Designing a helical minibinder against a DUF5640 protein from Bacteroides thetaiotaomicron

A surface built largely from β-strands poses a problem of mixed chemistry. On the DUF5640 domain-containing protein of Bacteroides thetaiotaomicron, aromatic and aliphatic side chains lie among charged ones, with loops alongside. A binder must cover the nonpolar groups while accommodating polar groups that would otherwise be satisfied by water. No binding measurements enter this account: every structure and every outcome is a computed prediction.

Target sequence: MSNSIGGCSSDDDDWMDLDSKHLVGTWSTGTEGTHKYLKFENDGTGYYALLNGASFLTNYLFTYEISGDNINIEITYSDDGNKLKGQKKVWECLFSKDILKIKNGSEDGTYKRVE

Starting binder, 80 residues: SVEAAIAMVVYLMRKYMAVGGAKTAQEAYKAMSDKEKKEFRESIKLVKKDGAVDNIVKELSKNFSSEQVESFKELAKEIQ

The two are predicted to dock like this:
């Protein structure tokens, strides 16, 4: 019955406005095969890694700013001799306390908070 | 997971040595916050148990000198 199930819990998805206090931390898709790792720091810096098993496919450091439902990043260091340095990306997000969904780009996916 | 531990170790080494100016892994470790030191130690232990230290060494070798990489290997040996 939806009253005591999903309907009455319309806020149970817990989608909230994107904010830096709750974004800070570590996030991972945590799945088999390839997986994506994100770290956001309270000083406006962060880290992205794409792994296949124990091997890195790509990873980079970035700075970020929140603008509405978007995270705007600029890459500041990349593992390929800084070939990505200076690139800017805009990640469109759905956000909750424990779920970060990035809708676009090569970093897209559903990330869970890592403890 | 060992994969998350590998990512954490590479992140912290790059944060403190590539960007932060520490000249050795030992200096990088000293510069870490208490929380980061704990995360680093726990990650290193898991990586060593899983036999994946070489994966980190390979990744760090992309941008660090052999001396910097050796300082990491020495630090990893000390953590137990």
């Amino acid at each position: 019955m939806s009253n005591s199930i999903g309907g009455c819990s319309s806020d149970d998805d817990d989608w909230m406005d994107l904010d830096s206090k709750h974004l800070v931390g570590t996030w991972s898709t945590g799945t088999e095969g390839t997986h994506k790792y994100l770290k956001f720091e309270n000083d406006g810096t962060g880290y992205y890694a794409l792994l296949n098993g124990a091997s890195f496919l790509t990873n980079y450091l970035f700075t970020y700013e929140i603008s509405g439902d978007n995270i705007n990043i600029e890459i500041t260091y990349s593992d390929d001799g800084n070939k990505l340095k200076g690139q800017k990306k805009v990640w469109e997000c759905l956000f909750s306390k424990d779920i970060l969904k990035i809708k676009n780009g090569s970093e897209d996916g559903t990330y869970k908070r890592v403890e | 997971s060992v994969e998350a531990a590998i990512a954490m170790v590479v992140y912290l080494m790059r944060k403190y040595m590539a960007v932060g100016g520490a000249k050795t892994a030992q200096e990088a470790y000293k510069a870490m916050s208490d929380k980061e030191k704990k995360e680093f130690r726990e990650s290193i232990k898991l990586v060593k148990k899983d036999g994946a230290v070489d994966n980190i060494v390979k990744e760090l070798s992309k941008n660090f000198s052999s001396e910097q990489v050796e300082s990491f290997k020495e630090l990893a040996k000390e953590i137990q």

The binder meets the target mainly through helices 1 and 4. Each mutant is compared with its parent, the best design up to that point, and all substitutions are in the binder.

1. Introduced into the starting design, Y11W produces a predicted loss in binding. On helix 1, Y11 rests against target K39, Y47 and L61 and hydrogen-bonds to target E41. Tryptophan keeps K39 and Y47 and reaches target Y37, Y48 and A49, but gives up L61 and the hydrogen bond, while contacts shift elsewhere along the helix. The larger ring apparently cannot make up for the tyrosine hydroxyl, and Y11 is retained.

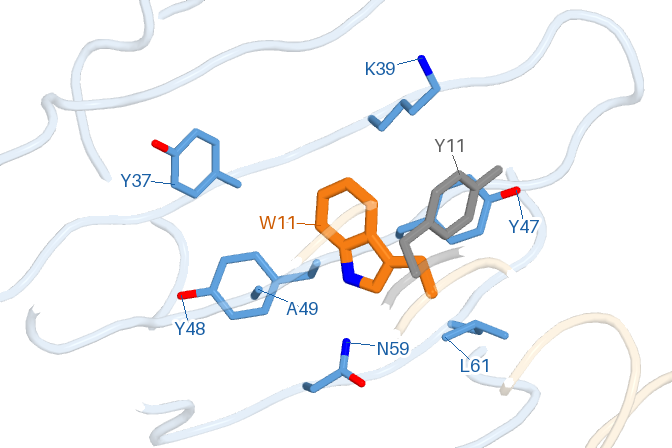
Y11W with target Y37, K39, Y47 and L61; in the close-ups the old side chain is gray, the new one orange and the target's residues blue. Here and below, any dashes link polar atoms that lie close in one sampled model; some don't hold up in repeat predictions, and the text doesn't count them.

2. With I6R, predicted binding stays about where it was. Arginine preserves this helix 1 position's contacts with target A54 and F56, probably through its aliphatic stem, and adds a hydrogen bond to the backbone of target G53. Binder N63 gains a backbone bond to target D79, while binder N55 loses its bond to target A54. These changes bring no net benefit, and the parent stands.

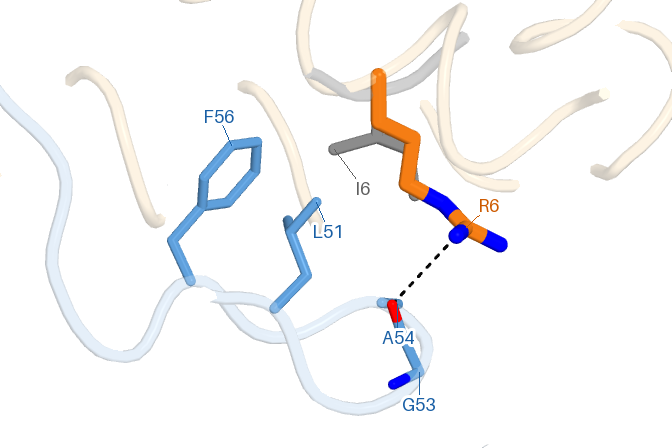
I6R with target L51, G53, A54 and F56.

3. Against the parent, E59F is predicted to give a much poorer binder. On helix 4, E59 lies against target F56 and hydrogen-bonds to target N59, although it sits near the like charge of target D79. Phenylalanine removes that charge and contacts target S55 and F56, but cannot form the hydrogen bond. Binder N55 also loses its hold on target A54. The polar interaction seems to be worth more than the repulsion costs, and E59 stays.

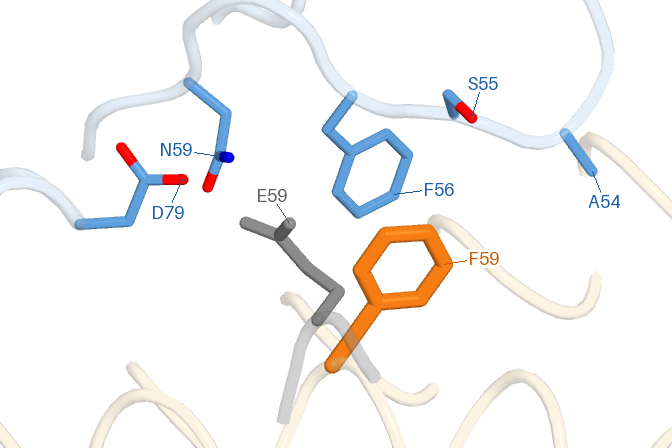
E59F with target S55, F56, N59 and D79.

4. Carrying E59V, the binder is expected to fall far short of the parent. Valine still meets target F56, and binder R14 gains a salt bridge to target D79, but the hydrogen bond to target N59 is again absent. Since a small hydrophobic residue fares badly too, bulk alone is unlikely to explain the phenylalanine result. Valine is not kept.

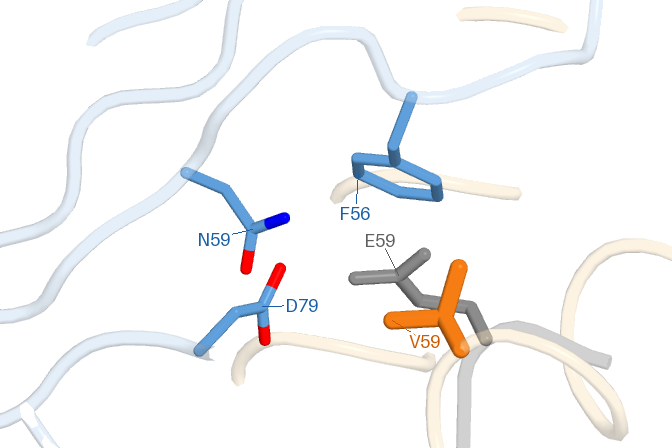
E59V with target F56, N59 and D79.

5. Introduced into the parent, E3H produces a predicted gain in binding. Near the start of helix 1, E3 contacts target H35 and G53. Histidine keeps both, extends to target T31 and A54, and hydrogen-bonds to the T31 backbone. A flat, polar ring plausibly suits these loops because it can pack and hydrogen-bond at once. Elsewhere, binder E39 gains a salt bridge to target K39, and binder N55 loses its backbone bond to target A54. This mutant becomes the parent.

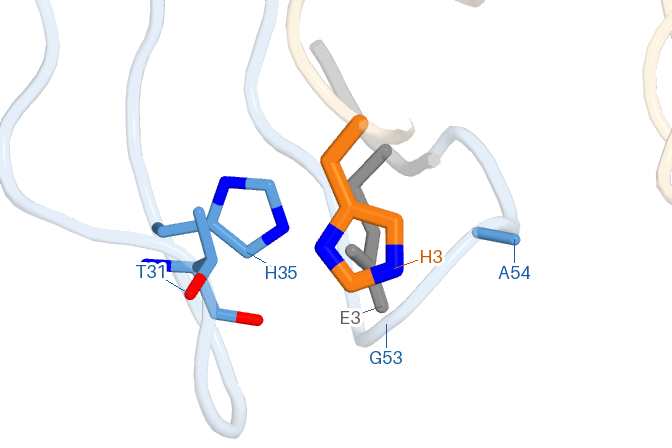
E3H with target T31, H35, G53 and A54.

6. With E59G, modelled binding gets much worse. Glycine only grazes target F56 and has no side chain to offer target N59. It also tends to destabilize helices, which may add to the penalty. Removing the charge near target D79 once more fails to compensate for the lost interactions, and E59 remains.

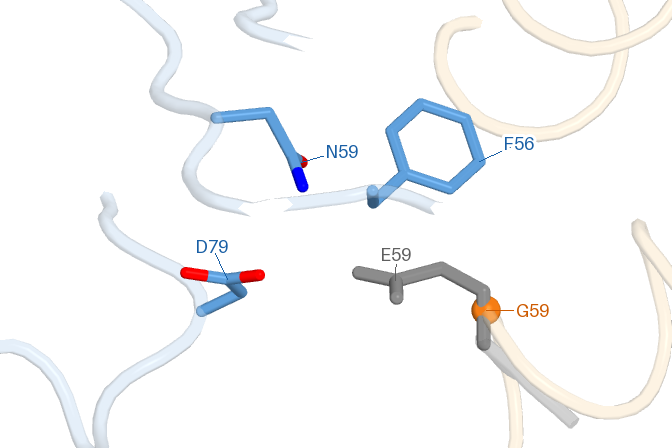
E59G with target F56, N59 and D79.

7. Against the parent, S1D is predicted to leave binding essentially unchanged. Serine and aspartate alike make only glancing contact with target T31 from the binder's N-terminal loop. The new charge finds no partner at this peripheral position, and the substitution is not carried forward.

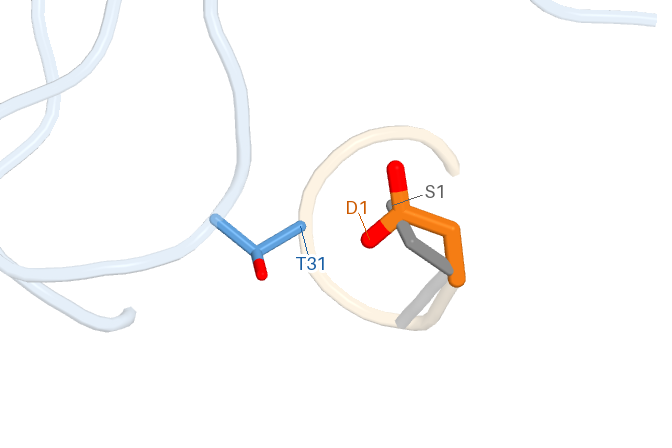
S1D with target T31.

8. Carrying N55Q, the binder is expected to track the parent closely. In this parent, N55 on helix 4 rests against target A54 without a hydrogen bond, and glutamine does the same. Lengthening the amide side chain by a methylene adds no interaction, so N55 stays.

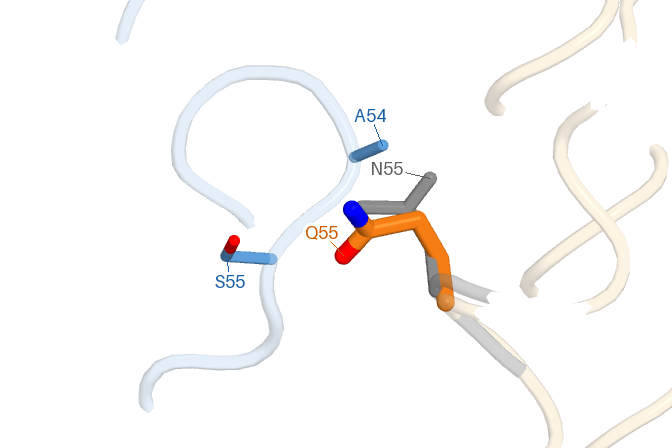
N55Q with target A54 and S55.

9. Introduced into the parent that now carries H3, Y11W again produces a predicted loss in binding. This time tryptophan covers target K39, Y47 and L61, as tyrosine does, and also touches target E41, but it makes no hydrogen bond to that carboxylate. The two tryptophan mutants pack differently yet share this missing bond, which strengthens the inference that the hydroxyl matters. Y11 is retained.

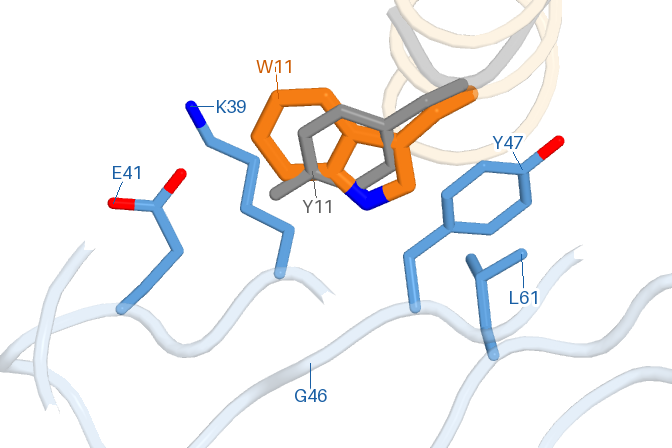
Y11W with target K39, E41, Y47 and L61.

10. With A7G, predicted binding gets much worse. The methyl group of A7, on helix 1, sits against the ring of target Y37, whereas glycine only brushes target Y37, Y47 and F56. Deleting the methyl probably leaves a gap among these aromatic residues and may also loosen the helix. Even a very small side chain can matter greatly, and A7 stays.

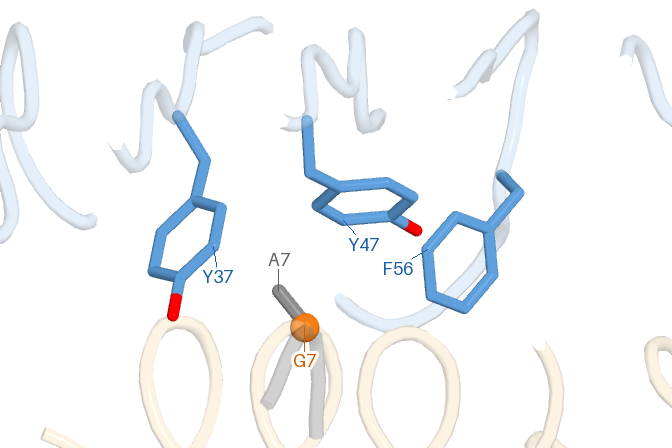
A7G with target Y37, Y47 and F56.

11. Against the parent, E39Q is predicted to give a binder of similar strength. On helix 3, E39 forms a salt bridge with target K39, while the neutral glutamine makes no lasting contact with the target. The ion pair appears to contribute little, as is common when water competes for both charges. The parent is unchanged.

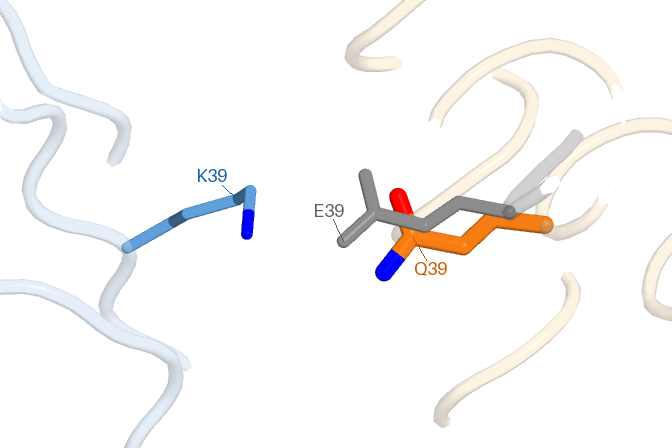
E39Q with target K39.

12. Carrying E39M, the binder is expected to keep pace with the parent. Methionine trades the same salt bridge for fleeting contact with target K39 and E115, and binder N63 picks up packing against target Y77. Acidic, amide and hydrophobic side chains all perform similarly here, which suggests a tolerant position. E39 is left in place.

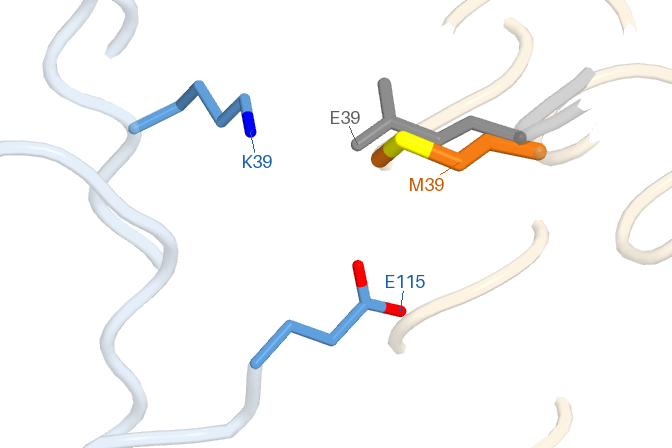
E39M with target K39 and E115.

13. Introduced into the parent, K62F produces a predicted loss in binding. On helix 4, K62 forms a salt bridge with target D79, and phenylalanine finds no stable contact to replace it. Unlike the ion pair at binder position 39, this one seems useful, perhaps because the lysine offsets the negative charge of target D79 and binder E59 lying close together. K62 is kept.

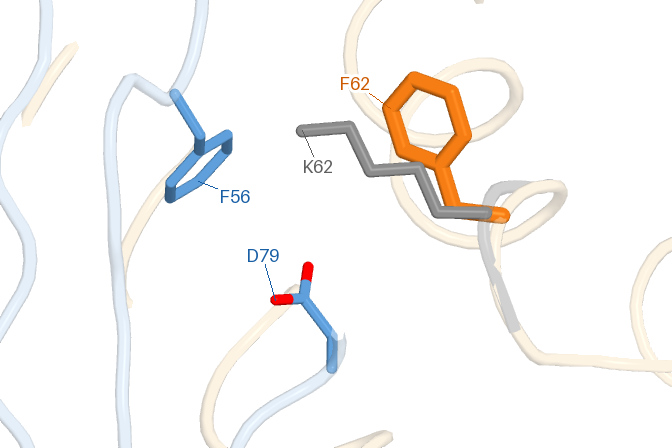
K62F with target F56 and D79.

14. With E59D, predicted binding gets better. Aspartate has the same partners as glutamate: it lies against target F56, hydrogen-bonds to target N59 and remains near target D79. The differences are nearby, where binder R14 gains a hydrogen bond to target Y77, binder N55 regains its bond to the target A54 backbone, and binder N63 exchanges its hydrogen bond to target Y77 for packing. The shorter side chain may let helix 4 seat better while preserving the bond that phenylalanine, valine and glycine all lack. This mutant becomes the parent.

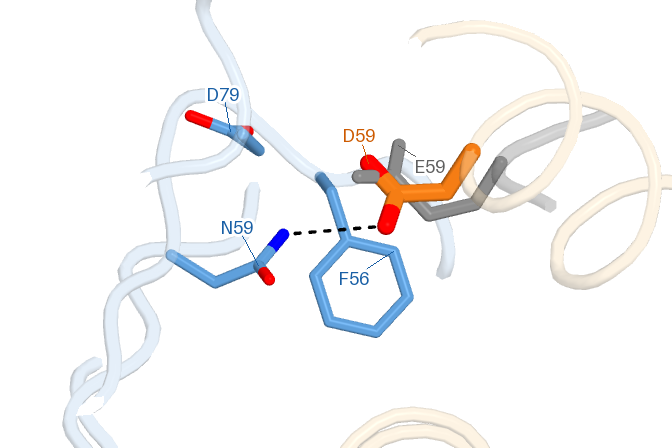
E59D with target F56, N59 and D79.

15. Against the parent, I6F is predicted to give a poorer binder. Phenylalanine keeps the contacts with target A54 and F56 and adds target L51, and binder I56 now touches target F56. However, binder H3 loses contact with target A54, and the hydrogen bonds from binder R14 to target Y77 and from binder N55 to target A54 disappear. The rigid ring may displace its neighbours in a way that the long but flexible arginine largely avoids. It is not adopted.

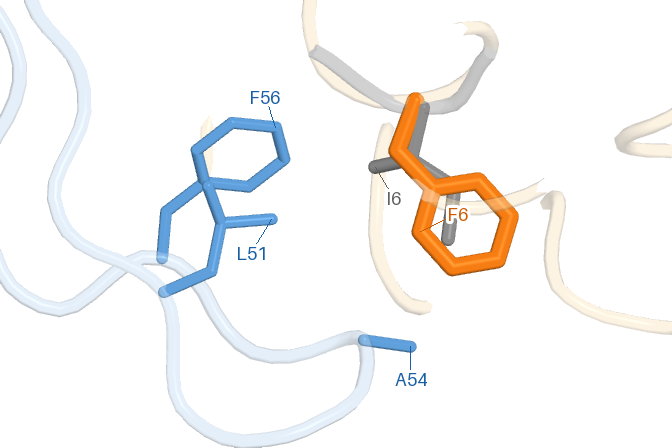
I6F with target L51, A54 and F56.

16. Carrying V10I and Y11E together, the binder is expected to underperform the parent by a wide margin, and the model cannot place it reliably on the target. In the parent, V10 on helix 1 contacts target F56, while Y11 lies against target K39, E41, Y47 and L61 and hydrogen-bonds to E41. Glutamate would remove the ring and bring a negative charge toward target E41, a plausible cause. Yet there are no dependable new contacts to inspect, and neither substitution is tested alone, so the effect cannot be assigned. Neither is kept.

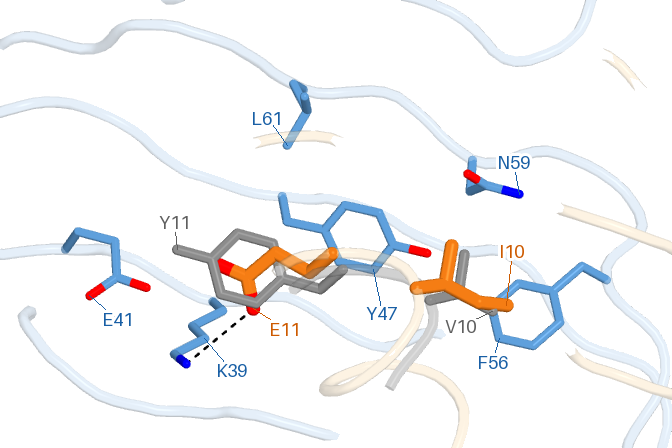
V10I and Y11E with target K39, E41, Y47, F56 and L61.

17. Introduced into the parent together, A4L and I6L produce a predicted gain in binding. On helix 1, A4 only skims target Y37 and V114, whereas leucine packs against both. L6 keeps the isoleucine's contacts with target A54 and F56, and the hydrogen bond from binder H3 to the target T31 backbone, which had lapsed, returns. Fuller packing and leucine's preference for helices could both contribute, but neither substitution can be credited alone. Both pass into the new parent.

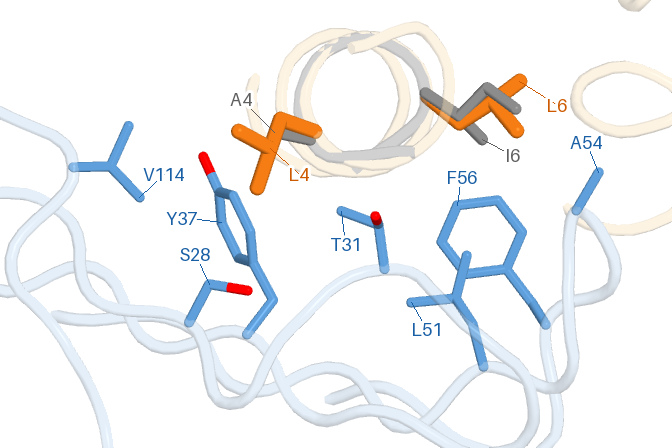
A4L and I6L with target Y37, A54, F56 and V114.

18. With L4T, predicted binding stays roughly where it was. Threonine still contacts target Y37 but no longer reaches target V114, and binder H3 loses its hydrogen bond to target T31. Neither lost interaction appears essential, which cautions against attributing the previous gain to the V114 contact. L4 is retained.

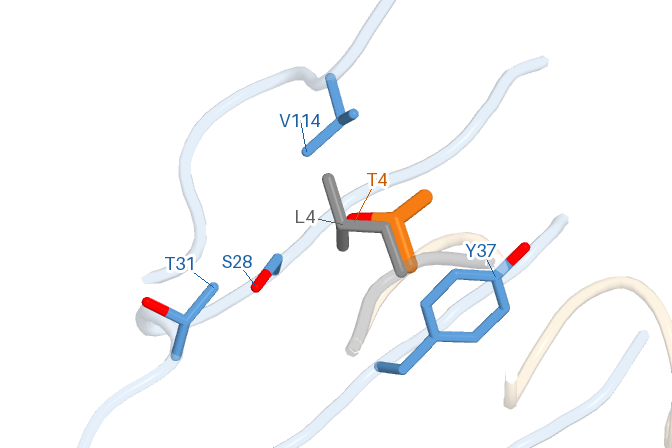
L4T with target T31, Y37 and V114.

The best design overall is mutant 17, which carries E3H, A4L, I6L and E59D. It is predicted to bind far better than the starting design, and its interface is modelled with confidence.

Final binder: SVHLALAMVVYLMRKYMAVGGAKTAQEAYKAMSDKEKKEFRESIKLVKKDGAVDNIVKDLSKNFSSEQVESFKELAKEIQ

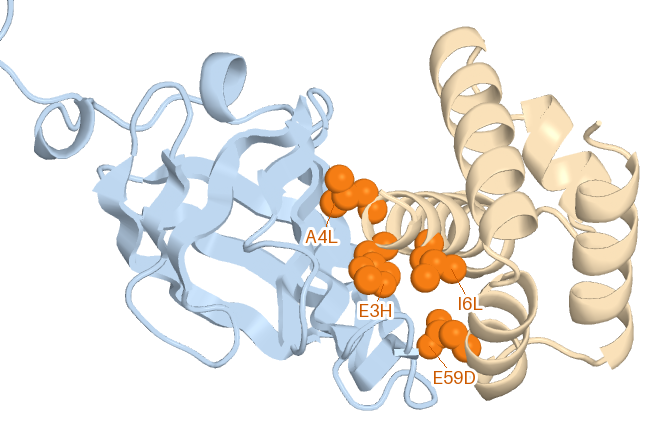
The final complex, with the target in pale blue, the binder in pale orange and the side chains that differ from the start as orange spheres.

For this target, the predictions favor a first helix that fits closely against the aromatic residues of the strands. Binder A7 supplies a methyl group to target Y37, L6 and V10 cover target F56, and Y11 combines ring packing on target Y47 and L61 with a hydrogen bond to target E41. Histidine is preferred to glutamate at binder position 3, among the target's loops, while position 4 accepts leucine or threonine against target Y37.

On helix 4, the predictions favor a hydrogen-bonding side chain at binder position 59 for target N59, with aspartate ahead of glutamate, and a positive charge at position 62 for target D79. Binder R14 completes this polar network by bonding to target N59 and Y77, although it is never itself varied. Binder positions 1, 39 and 55 are indifferent to the substitutions tried.

The models argue against glycine at binder positions 7 and 59, hydrophobic residues at 59, phenylalanine at 6 or 62, tryptophan at 11, and the pairing of V10I with Y11E. On this surface, a larger nonpolar side chain is not predicted to repay the loss of a well-placed hydrogen bond.